Engineer: The target is a WGR domain protein from Francisellaceae: MIELETDTKFYHISIIEDLLGDLLVVCDYGSKLTKFVRRKNIHVASMSEATAVIDRIAKVRGRHGYVKVHLNFKDY

The starting nanobody, numbered sequentially along its chain, is: QVQLQESGGGLVQAGGSLRLSCAASGSILNVPFVGWYRQAPGKQRELVAVIFASLTDYADSVKGRFTISRDNAKNTVYLQMDSLRPEDTAVYYCNARNVLRPSLQYWGQGTQVTVSS

Predicted starting complex, target first:
Amino acid sequence: MIELETDTKFYHISIIEDLLGDLLVVCDYGSKLTKFVRRKNIHVASMSEATAVIDRIAKVRGRHGYVKVHLNFKDY
Amino acid sequence: QVQLQESGGGLVQAGGSLRLSCAASGSILNVPFVGWYRQAPGKQRELVAVIFASLTDYADSVKGRFTISRDNAKNTVYLQMDSLRPEDTAVYYCNARNVLRPSLQYWGQGTQVTVSS
Repeated sequence: MIELETDTKFYHISIIEDLLGDLLVVCDYGSKLTKFVRRKNIHVASMSEATAVIDRIAKVRGRHGYVKVHLNFKDY
Repeated sequence: QVQLQESGGGLVQAGGSLRLSCAASGSILNVPFVGWYRQAPGKQRELVAVIFASLTDYADSVKGRFTISRDNAKNTVYLQMDSLRPEDTAVYYCNARNVLRPSLQYWGQGTQVTVSS
């Protein structure tokens, strides 16, 4: 899981395989202050496409003041 | 199956620099979570740096001194180590993981880094 944050907002990105075996980039995002959470699912054809999508999202979120908090490397 | 080979280790004076390479035999794009670990004698293996796509993270002890990067065309991940200290002396290992199946992981054989005072 990739965790991006501002002081008041969060943006979490993960990759999953759905019940049909399709790859999805899942984005959970919202305000830390209101417990309001939105989810966006992006279908991708491969792990290579998934990483390209994640790089684009991280670049866009960085321009909006999000900073990386965690790559969850403790699981390694 | 992916095989990993580290290179670039050696003996260096404190304050010096080394660049480690982790070359893969299969496509590293299919195992996009790549990390550098190190193990000093008598100590547990510890995470040093990780790269996922273009995103990076570092252990606190190496932040600002070490830089992880990848070159997908060369199927290789690098660890640039600057301002080396004697406490950086260890065997450095490359590790690659599948995000969906974390138990599917690959390790290199390691490369020795020795930093003299």

Analyst: All structures and binding effects here are computed, not measured.

Engineer: The first trial is L55→G in CDR2, where the leucine rests against target I2, A58 and L71. Is the variant predicted to outperform the starting design?

Analyst: No, it underperforms badly, and no reliable pose emerges. Glycine has no side chain, so it probably leaves that hydrophobic patch unfilled.

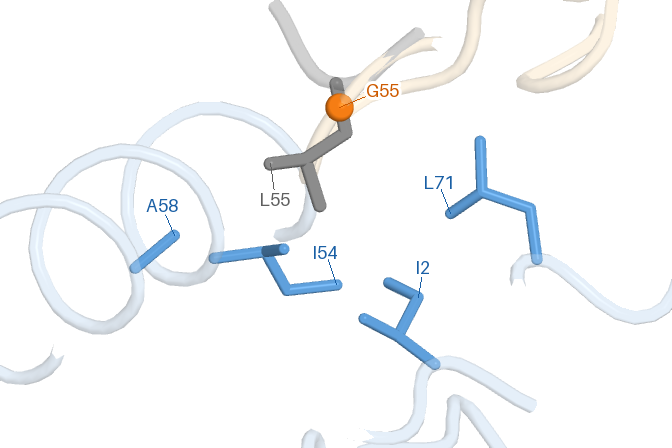
L55→G overlaid on the earlier pose, with the old side chain gray, the new residue orange, and target I2, A58 and L71 blue. In every panel, a dashed line is a polar contact in that particular model; the text counts only contacts that most of the models share.

Engineer: The starting design remains the incumbent, then. Any binding penalty from A53→V, at a CDR2 alanine touching target T51?

Analyst: Yes, a predicted penalty. Valine reaches target T51 and D55, but neighbouring binder F52 loses target T51. The branched side chain may crowd the loop against the helix.

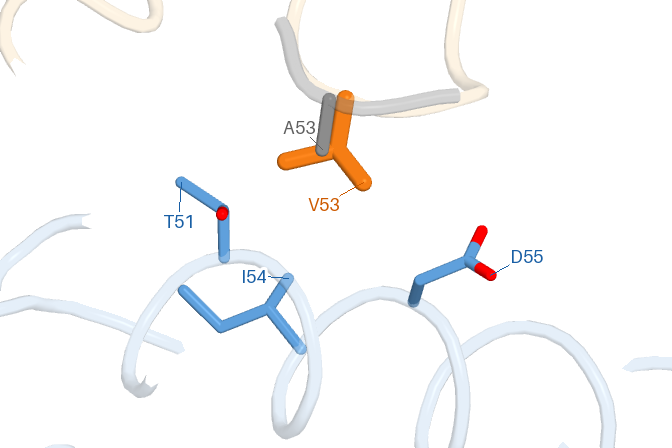
A53→V beside target T51, I54 and D55.

Engineer: In CDR3, R97 lies against target Y76. Does R97→L undermine what the incumbent does well?

Analyst: No, it keeps pace in the predictions and is not adopted. Leucine leans on target K74 instead, so the arginine's charge seems dispensable.

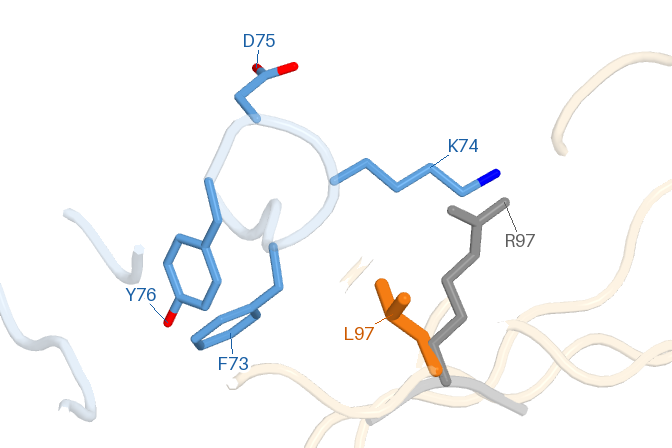
R97→L with target F73, K74 and Y76.

Engineer: Take R97→Y + L100→D. Besides R97's contact with target Y76, CDR3's L100 meets target I15, I16, L23 and M47. Which is expected to bind more tightly, variant or incumbent?

Analyst: The incumbent, by far; the variant has no dependable pose. Burying aspartate among hydrophobic side chains is a plausible cause, though the tyrosine could also contribute.

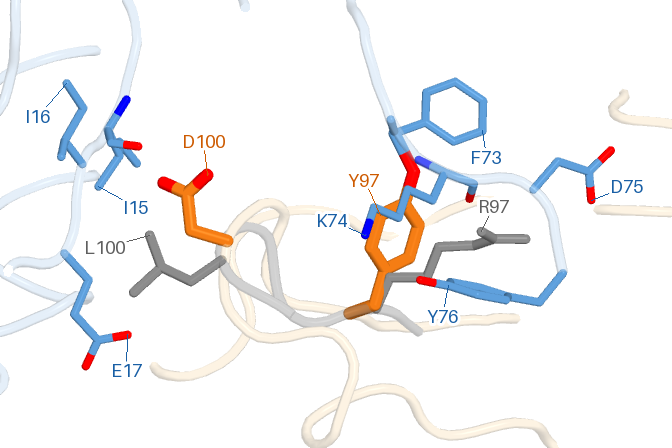
R97→Y + L100→D with target I15, I16, K74 and Y76.

Engineer: What's the verdict on S103→E + Q105→E, at CDR3 positions with no steady hold on the target?

Analyst: Favorable: stronger predicted binding, and a new incumbent. Neither glutamate makes a lasting contact, although binder F33 gains target I15 and binder V99 gains target F73. The contacts don't directly explain it; longer-range electrostatics might.

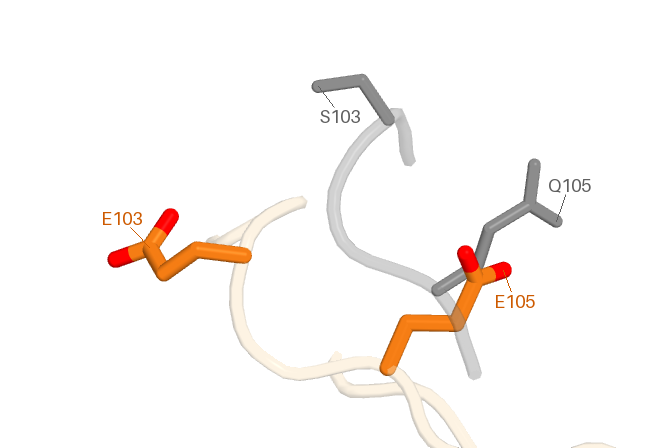
S103→E + Q105→E, with no target residue near enough to draw.

Engineer: Binder L100 now touches target I15, I16 and M47. How does L100→I alter recognition?

Analyst: Predicted recognition is essentially unchanged, so leucine stays. Isoleucine holds target I15 and M47 while losing I16, suggesting that a similar aliphatic side chain suffices.

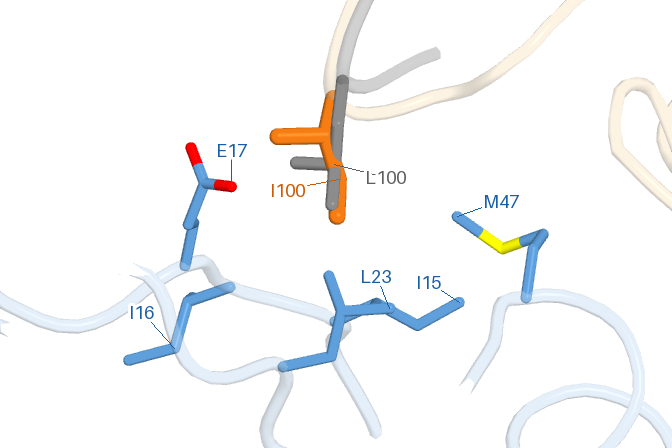
L100→I with target I15, I16 and M47.

Engineer: Binder L55 currently sits against target I2 and A58. Does the L55→W variant outperform the incumbent?

Analyst: No, it is predicted to underperform by a wide margin. Tryptophan adds target L4, K68 and L71, but binder F33 and A53 each lose a contact. The ring may be too bulky to let its surroundings settle.

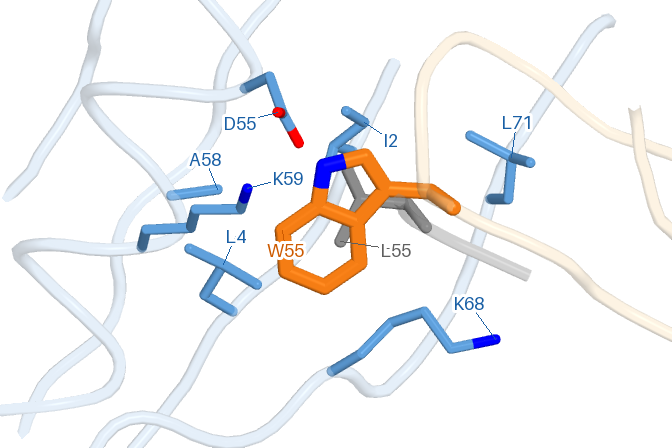
L55→W among target I2, L4, A58, K68 and L71.

Engineer: In CDR2, S54 hydrogen-bonds to target D55, including through its backbone. Any penalty from S54→R?

Analyst: None; it's a predicted bonus, and R54 is carried forward. Arginine preserves the backbone bond, adds a salt bridge to target D55 and a bond to its backbone, and lies along target A58 and K59. Its charge and length both appear to suit this helix.

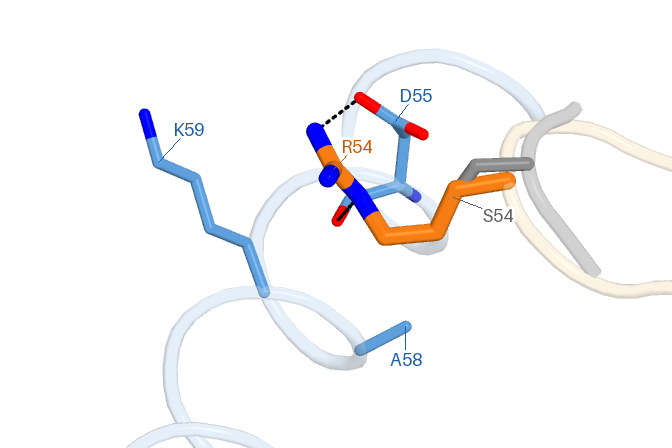
S54→R beside target D55, A58 and K59.

Engineer: CDR1's P32 touches target M47 and T51, and CDR2's F52 touches target I2, T51 and I54. Does P32→D + F52→L undermine the incumbent?

Analyst: Yes, severely in the predictions, leaving no credible pose. One substitution puts charge against a largely nonpolar surface and the other shrinks a hydrophobic anchor. Either could be responsible.

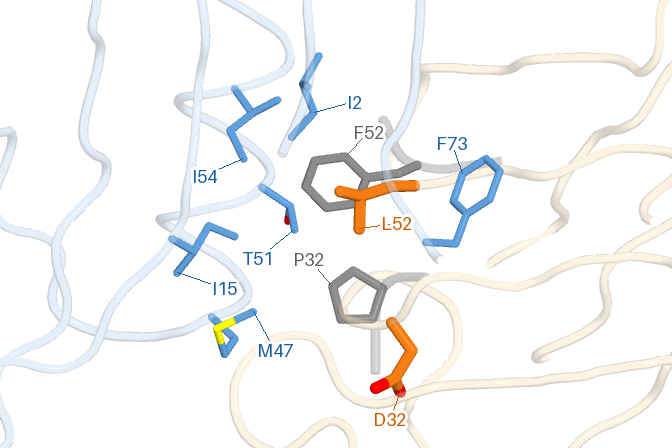
P32→D + F52→L with target I2, M47, T51 and I54.

Engineer: Consider F33→Q + R54→S. CDR1's F33 rests on target F73, while R54 engages target D55, A58 and K59. Which binds more tightly, variant or incumbent?

Analyst: The incumbent is expected to, by a large margin. Glutamine still reaches target F73, but offers a polar group to an aromatic ring. Serine keeps hydrogen bonds to target D55 without the salt bridge or packing. Both may cost something.

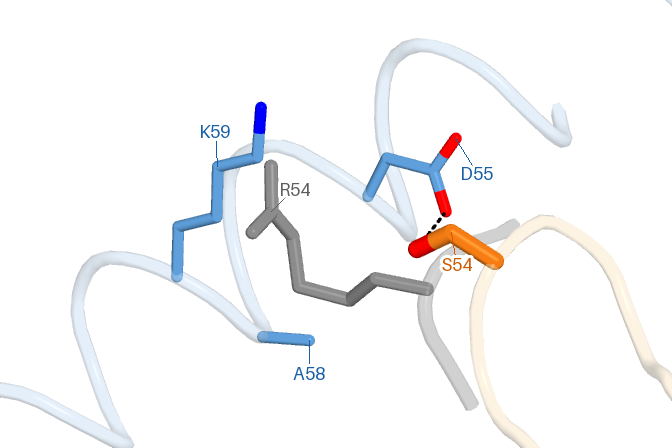
The R54→S substitution beside target D55, A58 and K59.

Engineer: CDR2's D57 salt-bridges target K68 and touches L71, and CDR3's N98 contacts target M47. What's the verdict on D57→G + N98→S?

Analyst: Unfavorable: weaker predicted binding. Glycine only grazes target L71, serine has no steady partner, and binder T56 loses its backbone bond to target K68. New packing by binder L55 and V99 apparently cannot compensate, and the two substitutions can't be separated.

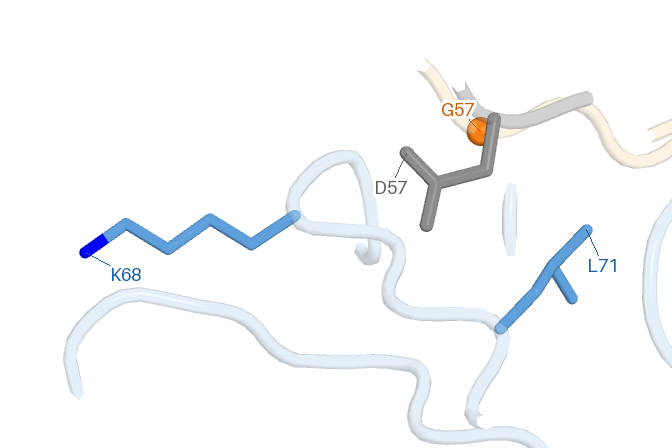
D57→G near target K68 and L71.

Engineer: How does P32→N alone alter recognition, given the proline's contacts with target M47 and T51?

Analyst: Predicted recognition worsens sharply. Asparagine holds neither residue steadily. Proline probably supplies both a nonpolar surface and a rigid loop shape, which would also fit the earlier aspartate result.

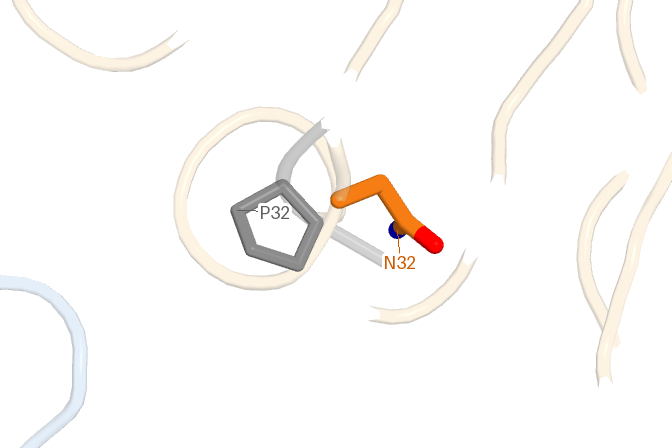
P32→N, with the old binder overlaid on the new pose and no target residue close enough to show.

Engineer: Binder F33 touches target F73. Does the F33→W variant outperform the incumbent?

Analyst: No, it falls far behind in the predictions. Tryptophan meets the same target residue, so the contacts don't explain the drop. Space may be limited here.

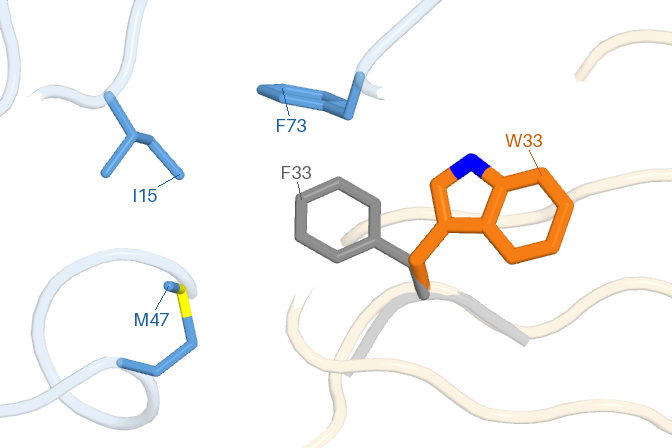
F33→W with target I15, M47 and F73.

Engineer: Any penalty from N98→Y + P102→V in CDR3? N98 touches target M47, and P102 has no stable contact.

Analyst: Yes, a heavy predicted penalty, with no trustworthy pose. Added bulk or the loss of proline's constraint might reshape the loop, but neither is isolated.

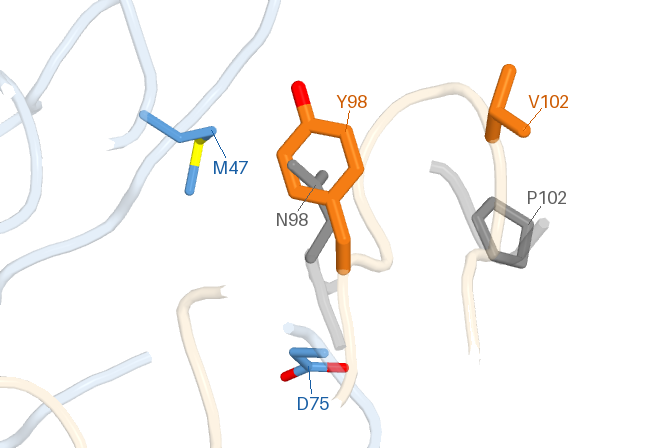
N98→Y + P102→V near target M47 and D75.

Engineer: CDR1's N30 only brushes target M47, and CDR2's V50 sits against target L71. Does N30→F + V50→F undermine the incumbent?

Analyst: Yes, predicted binding suffers greatly and the pose becomes uncertain. A ring may not fit where valine already meets the target, though the substitution at 30 could matter too.

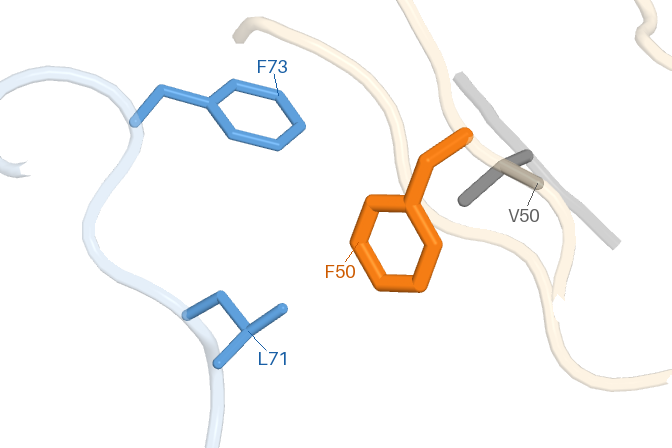
V50→F beside target L71 and F73.

Engineer: Binder L55 contacts target I2, A58 and L71. Compare L55→F with the incumbent: which should bind more tightly?

Analyst: The incumbent is predicted to. Phenylalanine adds target L4 and K68, while binder R54 loses target K59. With glycine and tryptophan both faring far worse, this site seems to need a filler of about leucine's size.

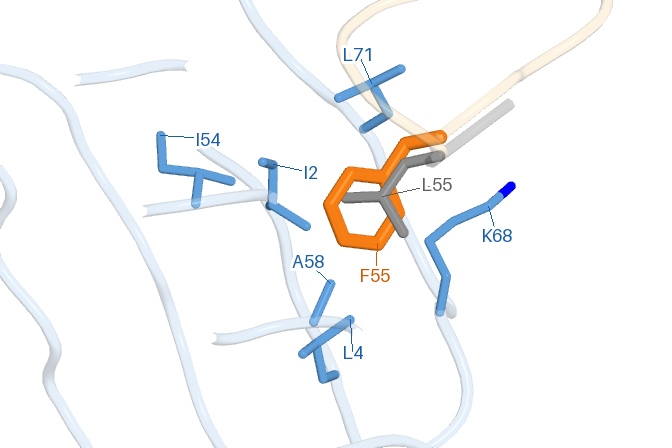
L55→F among target I2, L4, A58, K68 and L71.

Engineer: What's the verdict on F33→V, replacing the ring that rests on target F73?

Analyst: Favorable: predicted binding strengthens, and this becomes the incumbent. Valine retains target F73, and binder V99 gains target I15 and M47. A compact hydrophobic residue may let CDR3 settle closer, consistent with the results for bulky tryptophan and polar glutamine.

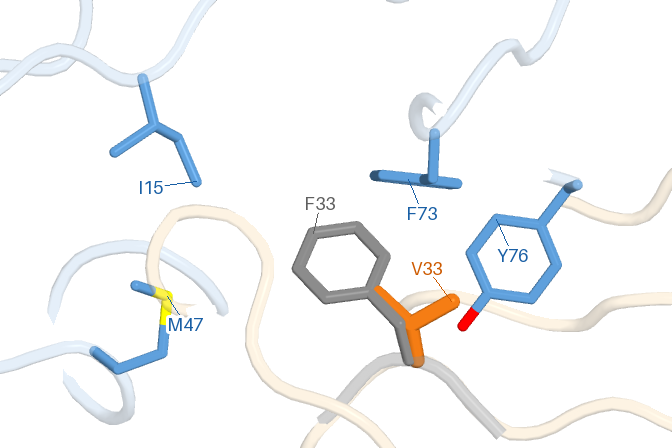
F33→V with target I15, M47 and F73.

Engineer: How does R54→S by itself alter recognition? The arginine salt-bridges target D55 and lies along A58 and K59.

Analyst: Recognition worsens in the model, so arginine stays. Serine still hydrogen-bonds to target D55 but gives up the charge pairing and packing, supporting their value. The earlier pair with F33→Q fell further, hinting that glutamine also hurt, although the background differed.

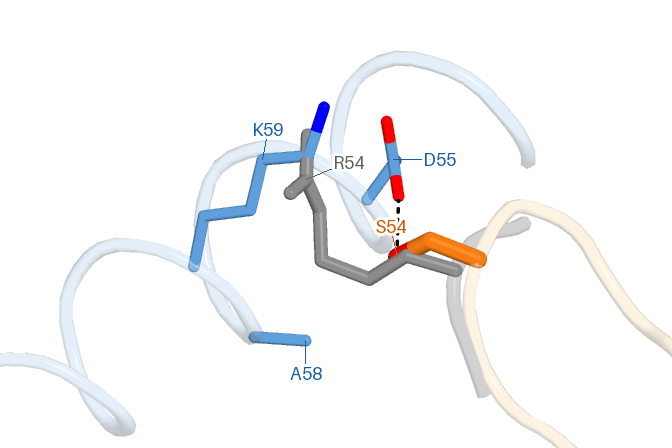
R54→S beside target D55, A58 and K59.

Engineer: CDR1's L29 skims target M47 and S48. Binder R97 now hydrogen-bonds to target Y76 and the K74 backbone, and leans on Y76. Does L29→F + R97→F outperform the incumbent?

Analyst: Yes, it is predicted to outperform, and both substitutions are kept. F29 remains peripheral, while F97 nestles against target F73 and K74. Binder L55 gains target L4 and V69, though the backbone bond and salt bridge to target K68 disappear. Aromatic packing at 97 may help, but neither substitution is isolated, and tyrosine there fared poorly alongside L100→D.

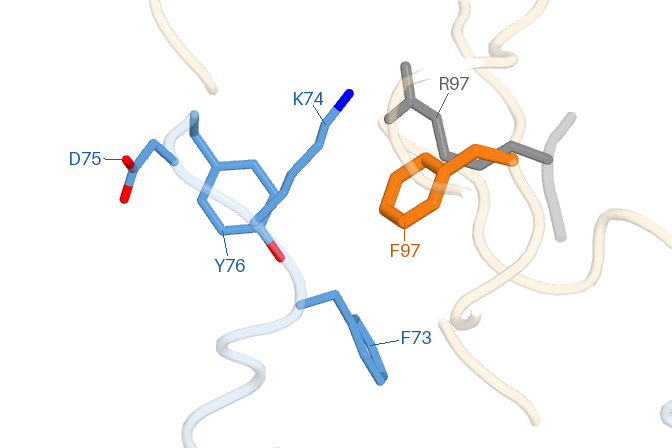
R97→F with target F73, K74 and Y76.

Engineer: Which design comes out best overall?

Analyst: That one, combining L29→F + F33→V + S54→R + R97→F + S103→E + Q105→E. It has a confidently modelled interface and is predicted to bind far better than the start: QVQLQESGGGLVQAGGSLRLSCAASGSIFNVPVVGWYRQAPGKQRELVAVIFARLTDYADSVKGRFTISRDNAKNTVYLQMDSLRPEDTAVYYCNAFNVLRPELEYWGQGTQVTVSS

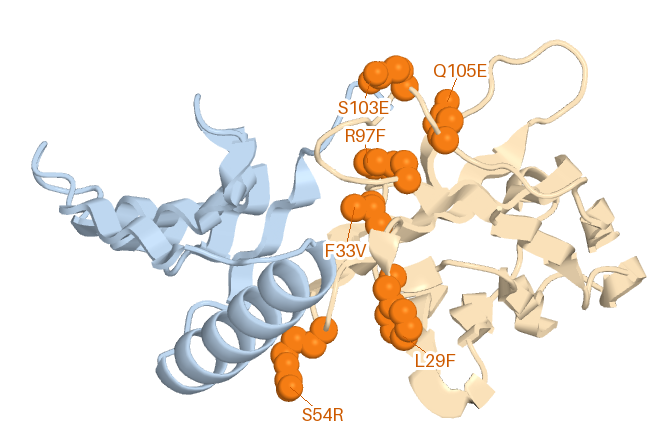
The final complex, with the target pale blue, the binder pale orange and the side chains that differ from the start as orange spheres.

Engineer: What does this target want from a binder?

Analyst: The predictions favor a closely fitted hydrophobic interface with a well-placed charge. In CDR2, binder F52 covers target I2, T51, I54 and F73, leucine at 55 fills the patch around target I2, A58 and L71, and arginine at 54 pairs with target D55. Small A53 and V50 and polar D57 are worth retaining, though only A53 is tested alone.

In CDR1, they favor proline at 32 against target M47 and a compact hydrophobic residue at 33 against target F73. In CDR3, leucine or isoleucine suits position 100, by target I15 and M47, and phenylalanine is compatible with 97. Glutamates at 103 and 105 are favored as a pair, with E105 salt-bridging target K74 in the final model.

They disfavor glycine or aromatic rings at binder 55, tryptophan at 33, valine at 53, asparagine at 32 and, less certainly, acidic residues at 32 or 100. Touching more target residues does not by itself improve predicted binding.